Client: My target is a GTP pyrophosphokinase from Holdemanella, possibly just one domain: MTYKEFYGTDYDKFKKVLDSVLNTIHSSSLTCIQYTTSRIKSPESVLKKIGNDYALLHDIIGVRIICSFVDEIYEVKDWINSSFEVVQVRDYLRHPKPSGYRSLHVIIKVDGCRTSNSL

My starting minibinder is: GPSLLERAAAYAASALQIPLSEPGGSRALQERARYMSPEQRARIRAKRQERLERRKPRLAAWQRDEITDEEADESDEDDEDLLQ

Predicted starting complex, target first:
Amino acid sequence: MTYKEFYGTDYDKFKKVLDSVLNTIHSSSLTCIQYTTSRIKSPESVLKKIGNDYALLHDIIGVRIICSFVDEIYEVKDWINSSFEVVQVRDYLRHPKPSGYRSLHVIIKVDGCRTSNSL
Amino acid sequence: GPSLLERAAAYAASALQIPLSEPGGSRALQERARYMSPEQRARIRAKRQERLERRKPRLAAWQRDEITDEEADESDEDDEDLLQ
């Protein structure tokens, strides 16, 4: 199943949100970011996690940021907090997953849908 | 008003996860970073940028959603050897 077949018209909305966030990051004065990339969660990954009800996922759209040092990660997190509406932070740097996975996940709200439709 | 599913879909369209990571970073490297001069940090940053180029195929696989967040942050090598 293709992305367009699975997500329908939401696929274009996701791409627009992602482009907006990437542009904001690229316009920042941050010098500590080594790499930024992005993805839209695949239909296969959604089906594995929660079946067809992708509306319950906060990670359909992902933007990955790589730094060289942990203090730079917190600098970027603070910039994100000043630049976007942050709704959740999961700090696996201080509280690693049992697997030993270390990262910091920020969930932001991007208001692309409120400007275009009745929802 | 809109159904529960329609409201949840609008929220999903307006939410985005941002993983922040430093792949290849060891505890030793990060502990030593507290004592590095600006020149040492710049040298390590440049070397880690070079190693990042080797990781780009894995990051492209993440971009295609072929691997998990954790797999995207894995490193075949520990950057601790950059502390020379």

How does it sit?

Consultant: Every structure and binding outcome here is computed, not measured. The binder's strand pairs with target strands, placing binder L16, I18 and L20 against hydrophobic residues. Its later helices and loop reach target Y35, R39, R64 and F69.

Client: Take the binder's A to L at position 15 and A to Q at 72. A15 grazes target H58, I61 and I108; A72 grazes target R64.

Consultant: Predicted affinity decreases. L15 meets target H58, I107 and K109, and Q72 meets R64, but binder D69 loses its backbone hydrogen bond to R64, perhaps offsetting the added contact.

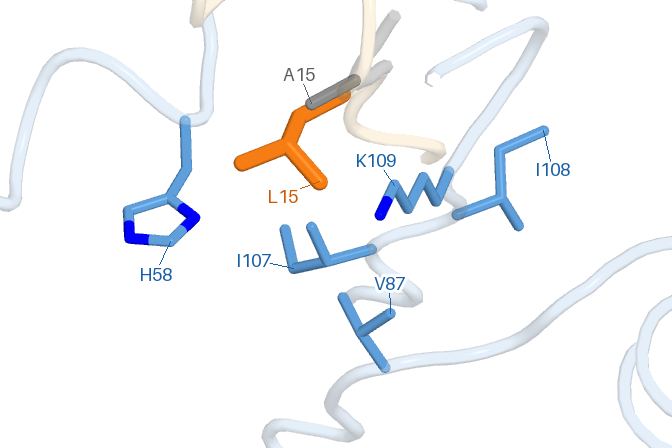
A to L at position 15 near target H58, I107 and K109, with old side chain gray, new orange and target blue. Throughout, dashed lines are the polar contacts of just the one model drawn; the text goes by what most predictions agree on, which may be fewer bonds.

Client: Next, L to M at position 5, E to Q at 6 and A to I at 10. Only A10 brushes the target, at C113.

Consultant: That is expected to hurt. The pose changes, with I10 among target I65, I80 and I108. An extra hydrophobic residue may compete for binder I18's site.

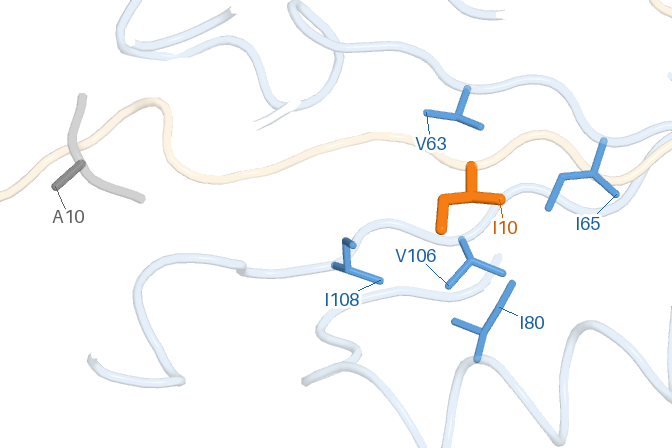
A to I at position 10, with target I65, I80 and I108.

Client: What about S to L at position 14 and D to M at 69? S14 pairs with target V110's backbone; D69 forms a salt bridge with target R64.

Consultant: A predicted loss. The bridge disappears, and L14 pairs with target V106 instead, suggesting the strand slips out of register.

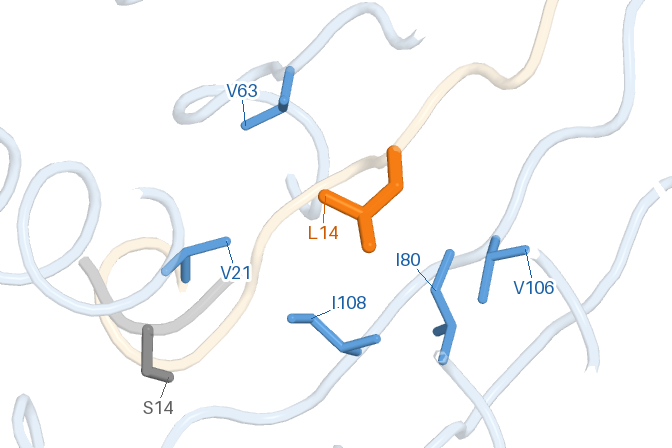
S to L at position 14, with target V63, I80 and V106.

Client: And S to W at position 14, E to M at 22 and W to D at 62? Besides S14's pairing, E22 touches target V70 and I73, and W62 covers target T37 to R39, G62 and R64.

Consultant: This candidate is less likely to bind, by the model. W14 also moves to target V106, M22 detaches and D62 keeps little contact. Hydrophobic bulk at 14 apparently encourages slipping.

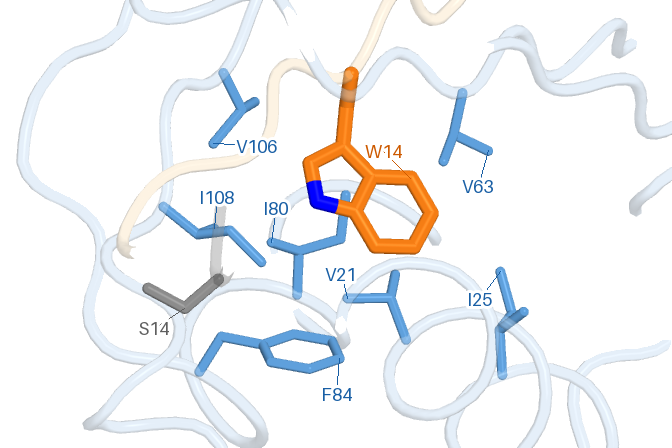
S to W at position 14, with target V21, I80 and V106.

Client: Consider P to L at position 23, R to E at 27 and R to I at 45. P23 touches target I66, R27 skims R102, and R45 meets S68 and bridges to E72.

Consultant: These changes are predicted to diminish binding. L23 and E27 make no lasting contact. I45 reaches target Q34 and F69 but cannot replace the charge pair, a possible cost.

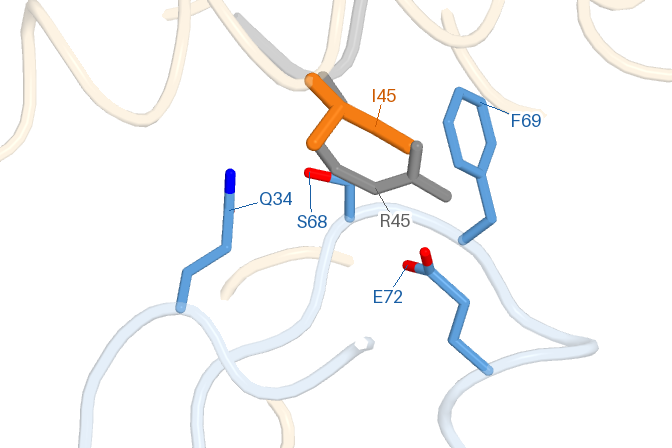
R to I at position 45, with target Q34, F69 and E72.

Client: Now R to L at position 41, K to L at 56 and D to E at 65. R41 touches target F69 and bridges to D71, K56 touches Y35, and D65 bridges to R39 and hydrogen-bonds to S42 and S45.

Consultant: Predicted affinity decreases sharply. In a different pose, L41 detaches, L56 keeps target Y35 and E65 keeps the serine bonds. Both salt bridges vanish, which may explain it.

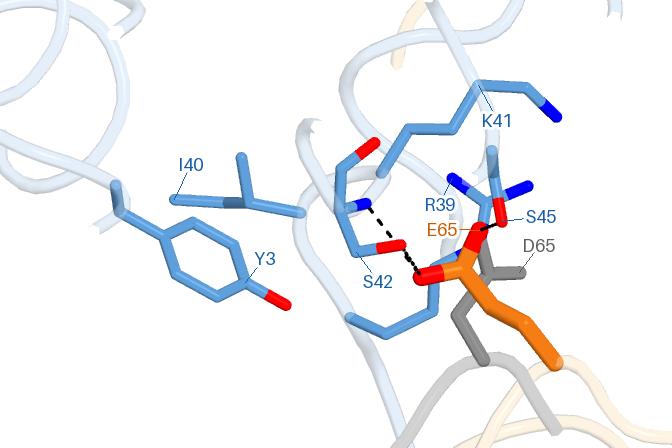
D to E at position 65, with target R39, S42 and S45.

Client: Try A to Y at position 13, M to L at 36 and Q to Y at 63. They respectively touch target F14, touch F69 and skim T37 to R39.

Consultant: Expect that to hurt. Y13 adds target K13 and C113, and Y63 rests against S38 and R39. However, L36's contact fades and binder D69 loses its backbone bond, possibly outweighing those additions.

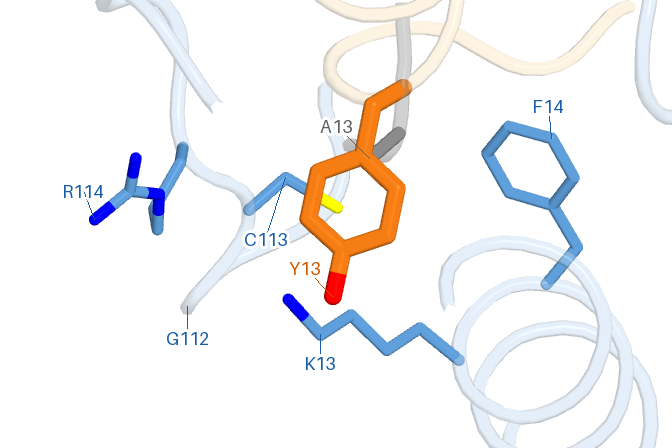
A to Y at position 13, with target K13, F14 and C113.

Client: How about A to S at position 33, beside target F69, and R to Y at 45, the partner of target E72?

Consultant: A large predicted loss. S33 lets go, Y45 touches target F69, and the pose shifts, undoing binder S14's pairing. Both replacements at 45 forfeit the salt bridge, suggesting its charge matters.

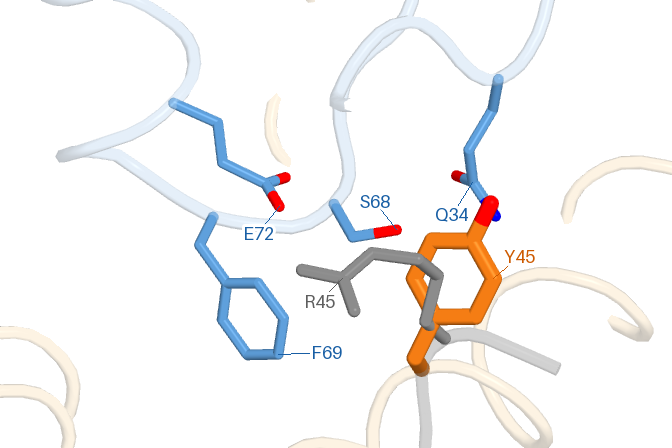
R to Y at position 45, with target F69 and E72.

Client: Then S to T at position 26, which lacks stable contacts, and D to N at 73, which bridges to target R64 and hydrogen-bonds to Y101?

Consultant: Predicted affinity holds steady, so the working design stays. T26 remains free. N73 hydrogen-bonds to target R64 and R102's backbone, perhaps compensating for the missing charge.

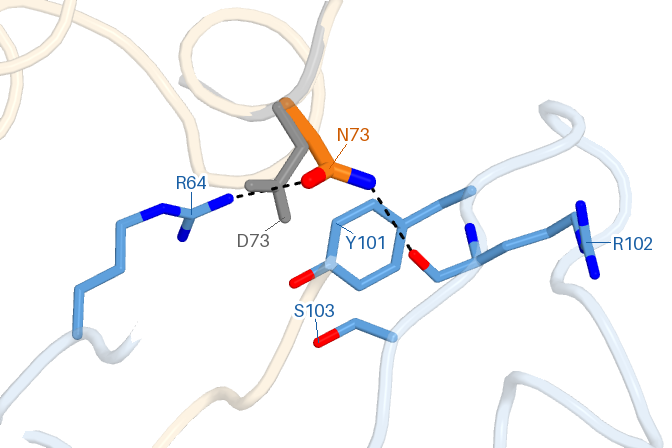
D to N at position 73, with target R64, Y101 and R102.

Client: Suppose A to W at position 15, I to W at 18 and W to Q at 62. A15 grazes target H58, I18 nestles among V63, I65, I80 and I108, and W62 covers the strand around S38.

Consultant: That is predicted to diminish binding greatly. The binder repositions, W15 meets target I66, and W18 and Q62 lose contact. Tryptophan may be too bulky for I18's site.

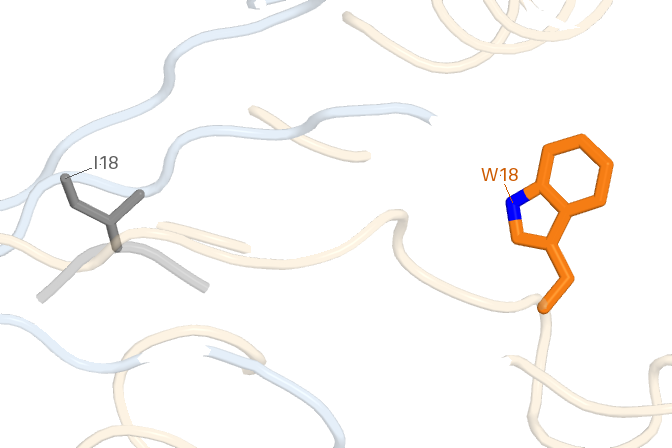
I to W at position 18, with no target residue close enough to draw.

Client: What of Q to R at position 30, R to H at 41 and R to W at 64? Q30 hydrogen-bonds to target V70, R41 bridges to D71, and the binder's R64 brushes target Y3.

Consultant: By the model, it is far less likely to bind. No reliable placement emerges, so contacts cannot explain why.

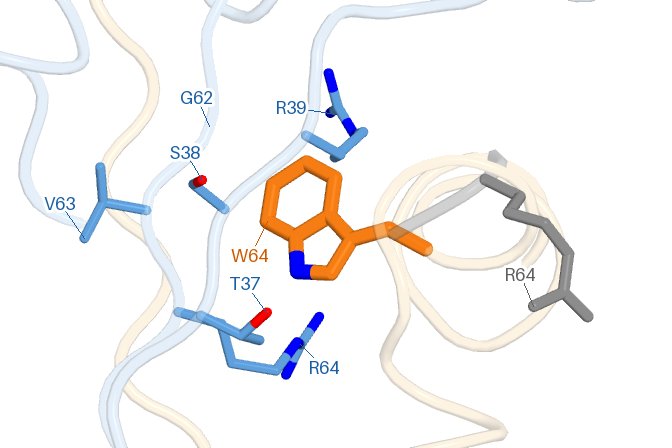
R to W at binder position 64, overlaid on the earlier pose near target T37, R39 and R64.

Client: Take A to M at position 13, against target F14, and P to W at 23, against target I66.

Consultant: Predicted affinity decreases. M13 adds target D10, K13 and C113, and W23 adds Q34, C67 and S68. Some contacts elsewhere fade, but the cause is unclear.

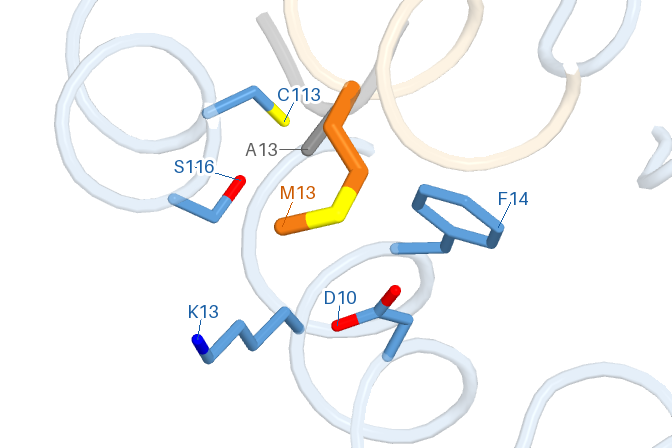
A to M at position 13, with target D10, K13 and F14.

Client: Next, L to V at position 59, Q to F at 63 and A to E at 72. L59 touches target Y35 and I66, Q63 skims T37 to R39, and A72 grazes R64.

Consultant: The result is a predicted loss. E72 bridges to target R64, but V59 loses I66. F63 spreads over the target patch under binder W62, possibly crowding it.

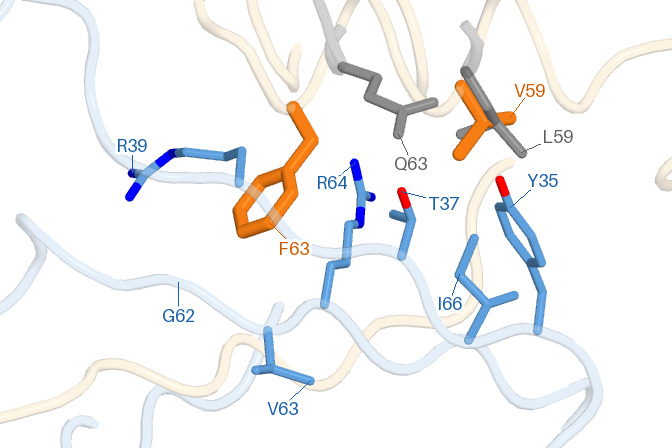
Q to F at position 63 and L to V at 59, with target Y35, T37 and I66.

Client: And A to R at position 15, Q to K at 17 and E to L at 22? A15 grazes target H58, Q17 pairs with the strand beside D59 and H105, and E22 touches V70 and I73.

Consultant: These are predicted to boost binding, and all enter the working design. R15 lies along target H58 and K109 despite the like charge, K17 adds I107, and L22 adds S68 and F69. Leucine plausibly suits that hydrophobic patch, and lysine the acidic D59, though no change is isolated.

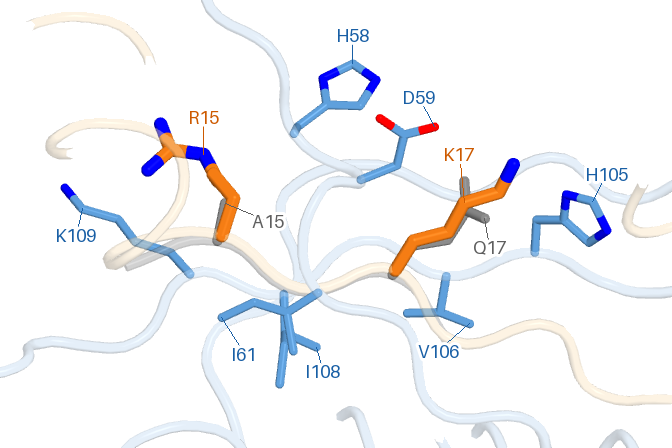
Q to K at position 17 and A to R at 15, with target H58, D59 and K109.

Client: From there, R to K at position 34 and R to L at 48? R34 has no lasting contact; R48 touches target S68 and makes a backbone hydrogen bond with Q34.

Consultant: They are expected to help, and both join the working design. K34 stays free, L48 keeps target S68, and binder R27 now reaches target R94 and R102. The benefit may be indirect.

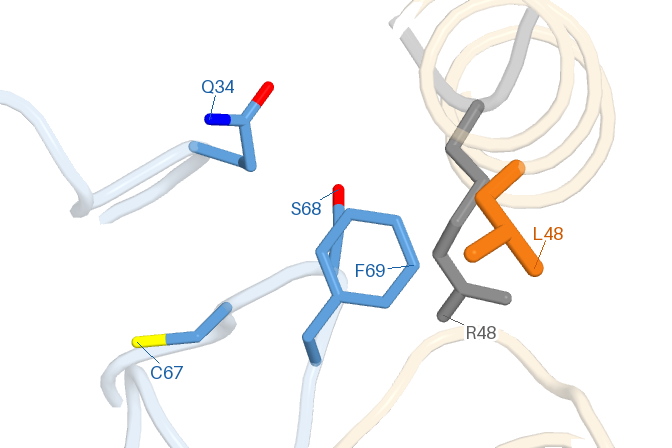
R to L at position 48, with target Q34 and S68.

Client: Now A to I at position 8, A to Q at 9 and P to L at 19. A8 touches target Y54, A9 skims D10 and F14, and P19 touches R64 and pairs with I65.

Consultant: Predicted affinity is essentially unchanged, so none is kept. Q9 meets target D10, and L19, with the backbone NH proline lacks, also pairs with V63. I8 detaches and binder R27's contacts vanish, perhaps cancelling this.

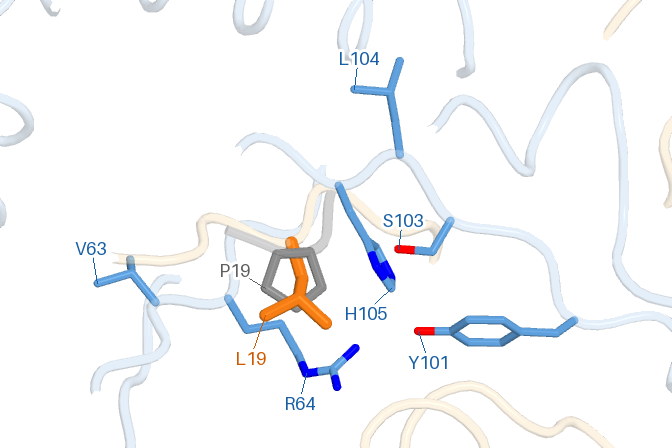
P to L at position 19, with target V63, R64 and H105.

Client: Which design comes out best?

Consultant: The one carrying R15, K17, L22, K34 and L48, with higher predicted affinity than the start and a confidently modelled interface: GPSLLERAAAYAASRLKIPLSLPGGSRALQERAKYMSPEQRARIRAKLQERLERRKPRLAAWQRDEITDEEADESDEDDEDLLQ

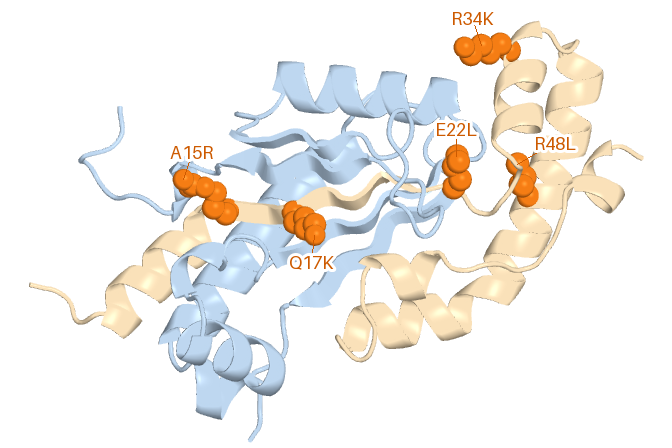
The final complex, target pale blue and binder pale orange, with changed side chains as orange spheres.

Client: So what does this target want?

Consultant: The predictions favor a strand held in register, with aliphatic binder residues at 16, 18 and 20 against target V63, I65, I80 and I108. The best design puts long basic side chains at 15 and 17, and leucine at 22 and 48 near target F69 and S68. Keep binder W62's broad ring, R41 and R45 facing target D71 and E72, and D65 and D69 facing target R39 and R64. Neutral asparagine seems tolerated at 73.

The predictions disfavor larger hydrophobic residues at binder 10 and 14, and extra bulk at 13, 18, 23 and 63, where even added contact brings no predicted gain. Because these changes come in groups, each position's role remains an inference.